The target is a Roadblock/LAMTOR2 domain-containing protein from the TACK group of archaea. Its binding site spans helices, strands and loops, mixing hydrophobic patches with charged side chains, many of them arginines.

Target sequence: MSLRSDLEAILKDLMSAAGGDLLGCGLVRVDGLPVVSIFSAGIDERRAAAMGATALGTATRLCGELDRGAPRRLMIEGERGNVVIMSVGGELLLIALSSENPNLGLLFMELERAAKRVEEVMGKRRGGK

The binder is an antibody Fv with a heavy chain (HC) and a light chain (LC), each numbered sequentially.

Starting design: VH: EVQLVQSGPELKKPGASVKVSCKASGYNFILYRMNWVRQAPGQGLEWMGWIFGLFGKLTYADDFKGRFVFSLDTSVSTAYLQISSLKAEDTAVYYCERGQDGSNWGQGTLVTVSS VL: DIQVTQSPSSLSASVGDRVTITCITSTDIIDGLNWYQQKPGKVPKLLISGASSLQPGVPSRFSGSGSGTDFTLTISSLQPEDVATYYCLQDLESPYTFGQGTKVEIK

Computed backbone of the complex, before any changes:
Amino acid sequence: MSLRSDLEAILKDLMSAAGGDLLGCGLVRVDGLPVVSIFSAGIDERRAAAMGATALGTATRLCGELDRGAPRRLMIEGERGNVVIMSVGGELLLIALSSENPNLGLLFMELERAAKRVEEVMGKRRGGK
Amino acid sequence: EVQLVQSGPELKKPGASVKVSCKASGYNFILYRMNWVRQAPGQGLEWMGWIFGLFGKLTYADDFKGRFVFSLDTSVSTAYLQISSLKAEDTAVYYCERGQDGSNWGQGTLVTVSS
Amino acid sequence: DIQVTQSPSSLSASVGDRVTITCITSTDIIDGLNWYQQKPGKVPKLLISGASSLQPGVPSRFSGSGSGTDFTLTISSLQPEDVATYYCLQDLESPYTFGQGTKVEIK
């Protein structure tokens, strides 16, 4: 299986596990370049990736300035749903687009599980080779 | 447009230190990582690492952990490479490079280390 | 660390020839491979990003292909101004890794 296929499978499982609360998700490098994603046709993957990385980086600086440590996640509540962004290891981030009223506890749990699976896939290929 | 202007050539003796500067203009300095790349005379390109102001993070390739230090002064949009305890094998051209959304390179800074 | 093996190390070809340069990575990097051109005495210039995306202003005779571990830069019809050393760079994950370079000359 290719690395792209493995990561895409993780994102598909995340979409399933969220029970309809997710409209899309993507794995992005911290420099804003997309790796893999599942977004609707109306979403520009490259722009979403770039803006999502900038948002998390800004949140990281803000938390540092306010002595809050590293952010666990960033959530932006929009009028038509939420944008949730979290770090995956040191060099990736996960972006999720939710419906307006998601089950937040389930959503955050599933995002964390997906992030761990991504870390395992990335780590296994380094360790196995 | 985007410009990266590096400090001029340096001639140093072994054991000395050098600090190369890379002044950026034409973009929001902290939103892009800055890479450092070395090219010894007649040799290929060698990635040294990056520094990323937005996240407050940096990384070094293994061969550059130790005597090589990256830093930023965001007030003047300038990245720095400091090399301590210079050795003859540090003789090279050092480039700064802004990746993502194209690629912009500084003009290079020749550091020559000789007795 | 991801190893990148670039081949050939040098080549000599005639104007108009099709030139092919290959990079092979030690692990799957999806499309995290870039191609740079460095003319003698000049700074490197990005030709292709993300394995196949041609940069603005780069002649269409340059193309990139591949994914996973095997990547190719092709010059469909070599021109005199293409005399340079070409490098690939993997940037999926740190530490980033350049290939050793391919020096292209005209016969």

Every structure and outcome here is computed, and none is measured. Each trial is compared with the parent sequence, the best design up to that point.

## Trial 1: HC I30Q + LC D28Q

HC I30 rests against target R61, while LC D28 touches target L3 and hydrogen-bonds with its backbone and with R125. What does glutamine do at both positions?

Result: Predicted binding is far weaker, with no reliable pose. Disturbing D28's hydrogen bonds may contribute, but the two effects cannot be separated.

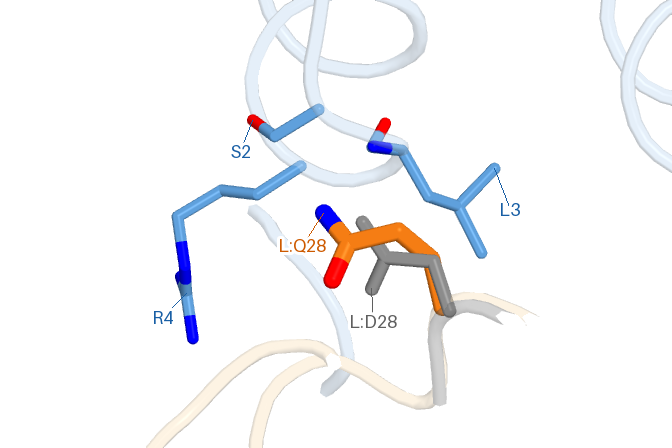
LC D28Q overlaid on the parent pose near target S2, L3 and R4, with the old side chain gray, the new one orange and the target blue. These views use one predicted model apiece and draw its polar contacts as dashes; a bond that most other predictions lack is treated as absent in the text.

## Trial 2: LC T27L

LC T27 lies against target R125 and hydrogen-bonds to it. How does a nonpolar leucine compare?

Result: Predicted binding is improved, and T27L joins the parent sequence. Leucine gives up the hydrogen bond but reaches both R125 and R126, probably benefiting from the hydrocarbon stems of these arginines.

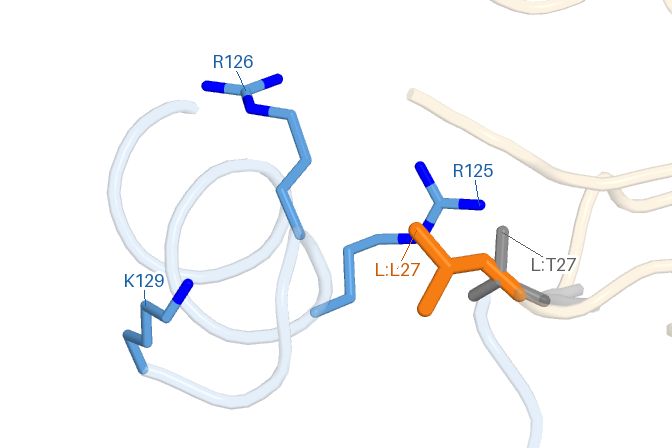
LC T27L beside target R125, R126 and K129.

## Trial 3: HC F52W + LC I30G

HC F52 sits on target V30 and D31, and LC I30 on target L3 and R4. What happens when one grows and the other loses its side chain?

Result: Predicted binding is greatly reduced, and the complex cannot be modelled confidently. Crowding by tryptophan and lost packing at glycine are both plausible causes.

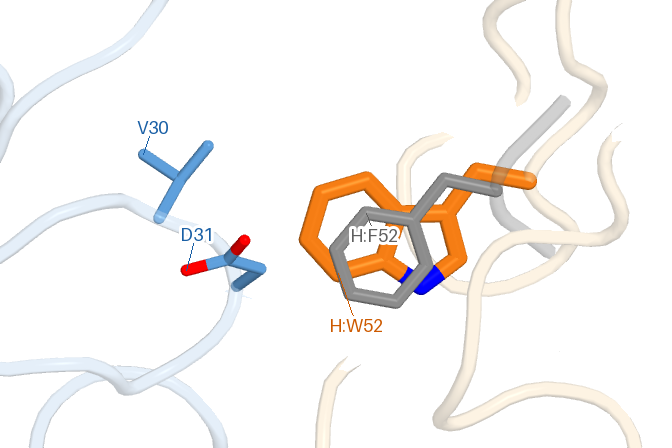
HC F52W with target V30 and D31.

## Trial 4: HC F55M + LC D31S

HC F55 covers target V30, L56 and G57, and LC D31 forms a salt bridge with target R4. How do methionine and serine fare?

Result: The variant is inferior by the score. Methionine retains only G57, serine scarcely reaches R4, and neighboring HC contacts disappear. Losing either the ring's coverage or the charge pair could be responsible.

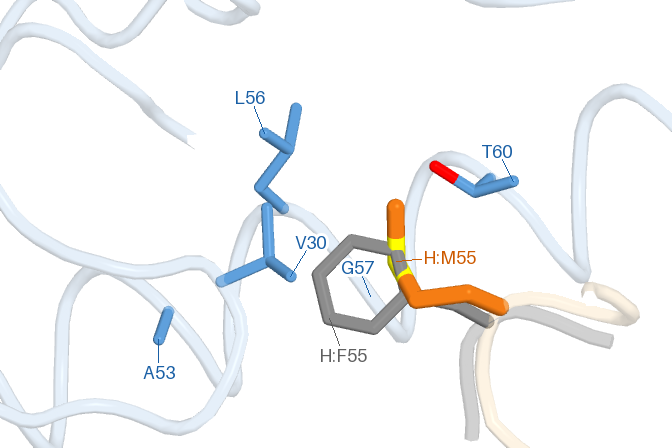
HC F55M among target V30, A53, L56, G57 and T60.

## Trial 5: HC G56L + HC Q100G

HC G56 has no consistent contact, whereas HC Q100 touches target D31 and hydrogen-bonds to its backbone. What comes of adding one side chain and removing another?

Result: Predicted binding is stronger, so both mutations are kept. HC L56 meets target R61 and HC K57 reaches target G90, while HC G100 only grazes D31 and HC L54 leaves target T54. The new packing may outweigh the losses, though neither mutation is tested alone.

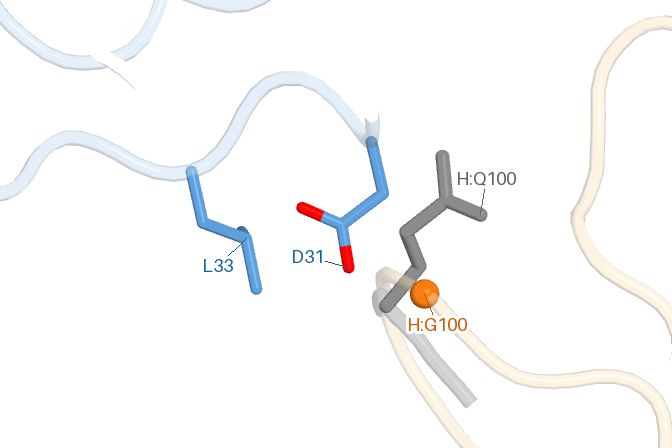
HC Q100G near target D31 and L33.

## Trial 6: HC F52H + HC F55I

These two phenylalanines share target V30, with F52 also touching D31 and F55 touching L56 and G57. Can histidine and isoleucine stand in?

Result: Predicted binding is reduced. Histidine makes no lasting contact, isoleucine holds only V30, and HC I30 loses target R61. The broad, nonpolar rings seem to cover this patch better.

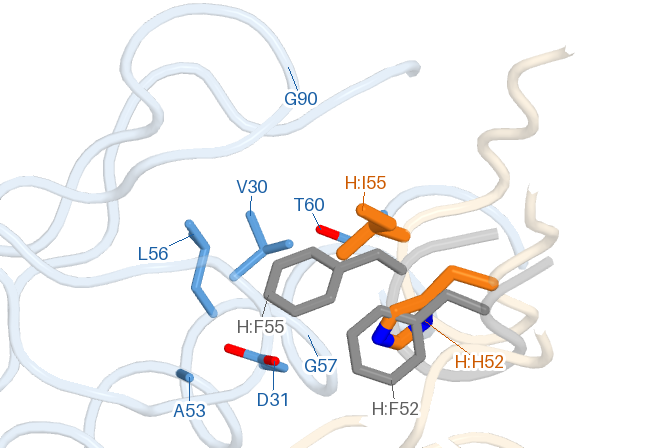
HC F55I and F52H with target V30, D31, A53, L56, G57, T60 and G90.

## Trial 7: HC L54F + LC I30V

HC L54 touches target G57, and LC I30 touches target L3 and R4. What follows from enlarging the first and trimming the second?

Result: Predicted binding is much weaker. Yet phenylalanine spreads across target T54, G57, T58 and R61, valine keeps both partners, and LC L92 gains target V35. The contacts do not explain the drop.

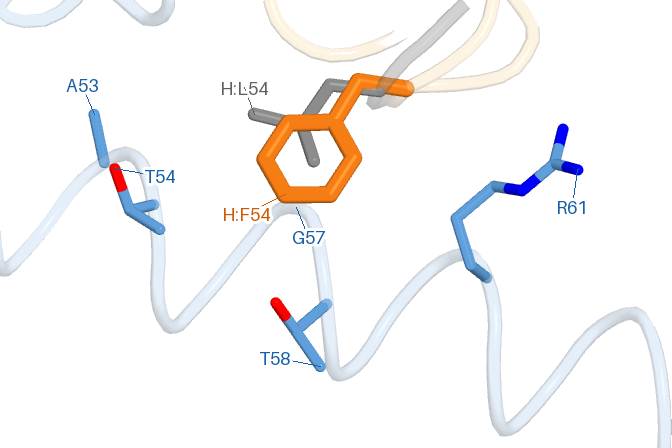
HC L54F against target A53, T54, G57, T58 and R61.

## Trial 8: LC D28I

LC D28 hydrogen-bonds to the backbone of target L3 and, through its own backbone, to R125. With L3's hydrophobic side chain alongside, how does isoleucine do?

Result: This mutation alone sharply reduces predicted binding and leaves no dependable pose. Isoleucine's side chain cannot hydrogen-bond. Glutamine can, but also appears in a much weaker variant, suggesting that aspartate's short reach or charge matters.

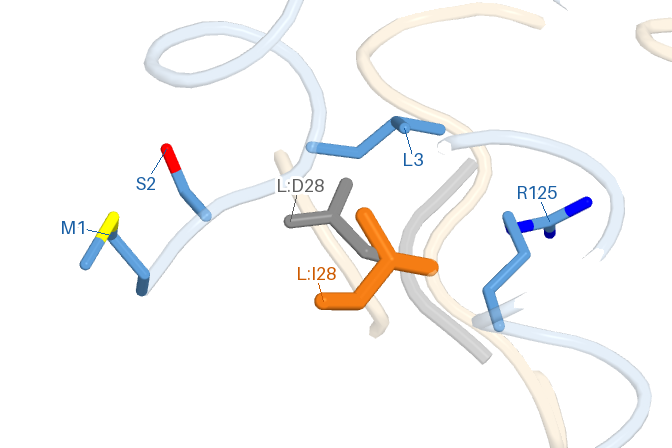
LC D28I near target M1, S2, L3 and R125.

## Trial 9: HC L56M + LC L92V

HC L56 leans on target R61, while LC L92 brushes target L3, R29, V35, M122 and R125. What do a longer and a shorter side chain bring?

Result: The pair is inferior by the score. Methionine adds target T60, but valine only skims E91 and R125, and LC S94 loses its backbone hydrogen bond to target E91. A less snug fit of this LC loop is one possible cause.

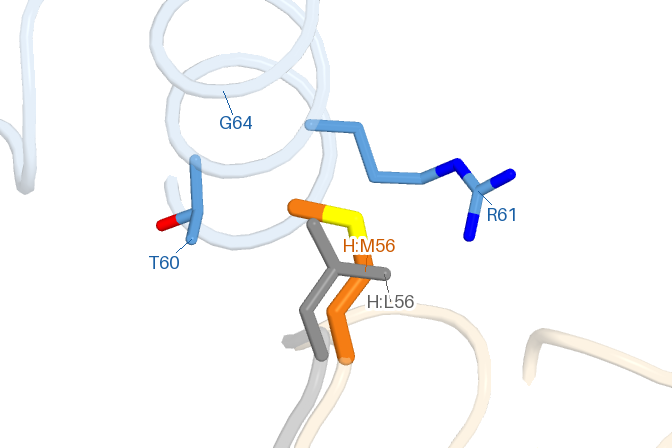
HC L56M with target T60, R61 and G64.

## Trial 10: HC W50F

HC W50 lies against target E91. Does ring size matter here?

Result: Predicted binding is essentially unchanged, and the parent sequence stays. Phenylalanine has no stable contact and HC K57 loses target G90, so both contacts appear to contribute little.

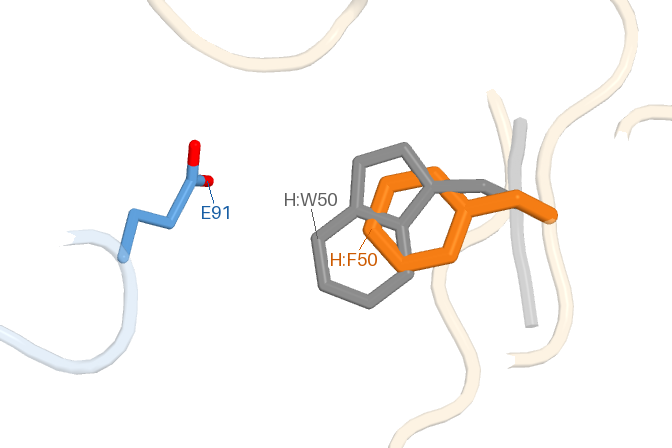
HC W50F beside target E91.

## Trial 11: HC F52I + LC L27D

HC F52 contacts target V30 and D31, and LC L27 contacts target R125 and R126. What happens with isoleucine at the first and a negative charge at the second?

Result: Predicted binding is weaker. Isoleucine keeps only D31, and aspartate touches only R125, without a salt bridge. HC L54 regains target T54, but the reduced nonpolar coverage probably counts for more.

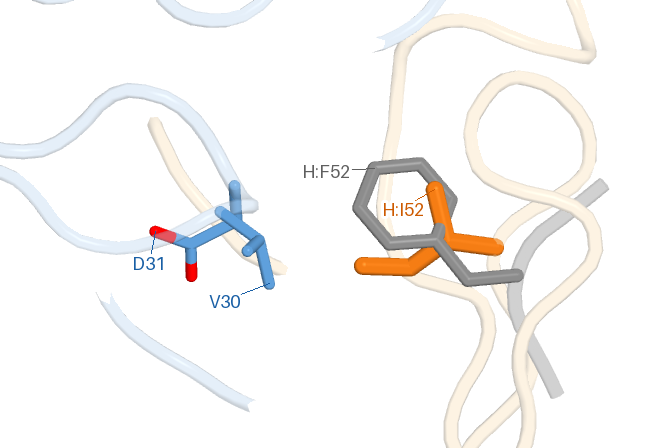
HC F52I with target V30 and D31.

## Trial 12: LC S94R + LC Y96I

LC S94 hydrogen-bonds to target E91, and LC Y96 lightly touches target R29 and E91. How do arginine and isoleucine suit this charged spot?

Result: The variant is far inferior by the score, with no trustworthy pose. Arginine could in principle pair with E91, but may be too long, and losing tyrosine may also unsettle the loop.

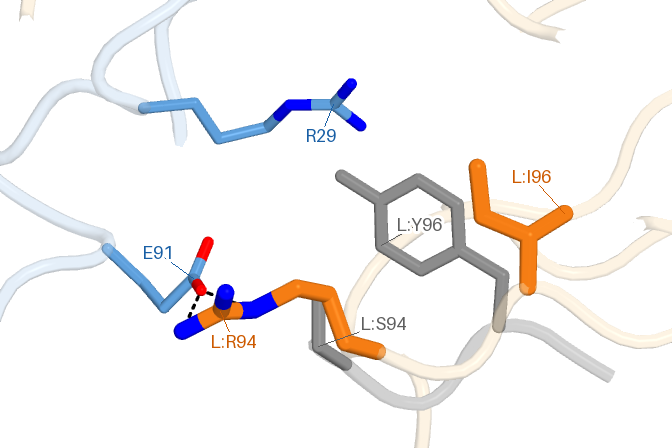
LC S94R and Y96I near target R29 and E91.

## Trial 13: LC L27N + LC L92G

LC L27 rests on target R125 and R126, and LC L92 makes only glancing contacts. What does replacing both leucines do?

Result: Predicted binding is greatly reduced, and the pose is uncertain. Asparagine offers less nonpolar surface and glycine may loosen its loop, so either could be the cause.

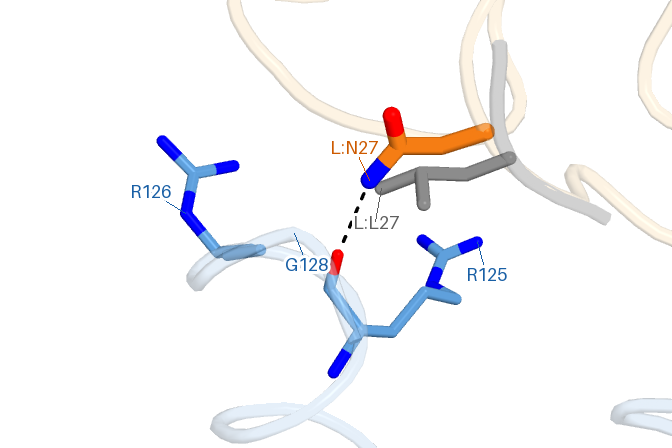
LC L27N beside target R125, R126 and G128.

## Trial 14: HC L54N + LC G32F

HC L54 touches target G57, and LC G32 has no regular partner. What do a polar amide and an added ring change?

Result: Predicted binding is improved, and both mutations are kept. Asparagine still touches G57 and hydrogen-bonds to target R61 and the A53 backbone, while HC G53 loses its bond to R61. Phenylalanine settles on target R29 and V35. HC L31, HC F55 and LC L92 also gain target T54, L93 and M122, respectively. New hydrogen bonds and fuller packing may both help.

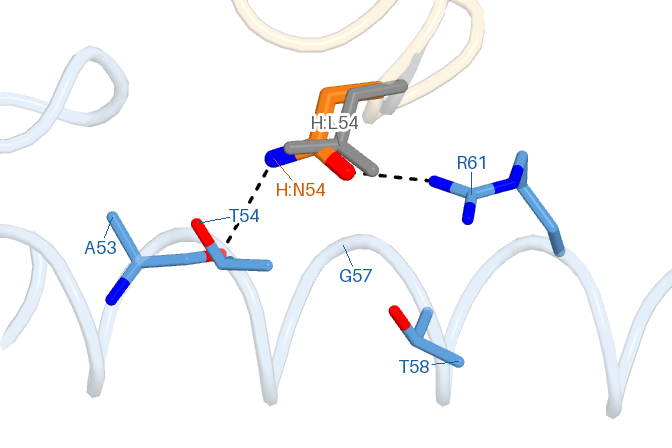
HC L54N with target A53, T54, G57, T58 and R61.

## What this target wants

The best design carries HC L54N + G56L + Q100G and LC T27L + G32F. Its predicted binding is far stronger than the starting design's, with a confidently modelled interface.

Final design: VH: EVQLVQSGPELKKPGASVKVSCKASGYNFILYRMNWVRQAPGQGLEWMGWIFGNFLKLTYADDFKGRFVFSLDTSVSTAYLQISSLKAEDTAVYYCERGGDGSNWGQGTLVTVSS VL: DIQVTQSPSSLSASVGDRVTITCITSLDIIDFLNWYQQKPGKVPKLLISGASSLQPGVPSRFSGSGSGTDFTLTISSLQPEDVATYYCLQDLESPYTFGQGTKVEIK

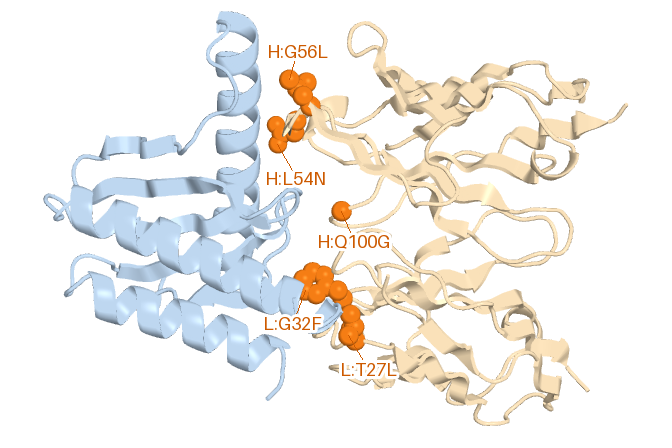
The final complex, with the target pale blue, the binder pale orange and the changed side chains as orange spheres.

The clearest preferences in the predictions, each from a single mutation, are leucine at LC 27, against target R125 and R126, and aspartate at LC 28, by the target L3 backbone.

Paired mutations give less certain support to phenylalanines at HC 52 and 55 around target V30, asparagine at HC 54 and leucine at HC 56 by target R61, and phenylalanine at LC 32 over target R29 and V35. They also favor keeping LC I30, L92 and S94. Modelled salt bridges complete the interface: HC R33 with target D31, and LC D31, D91 and E93 with target R4, R29 and R125/R126, respectively.

The predictions argue against replacing LC D28, exchanging the two HC phenylalanines, or putting polar residues at LC 27. More contacts are not always better, and an arginine on this target can favor a nonpolar neighbor.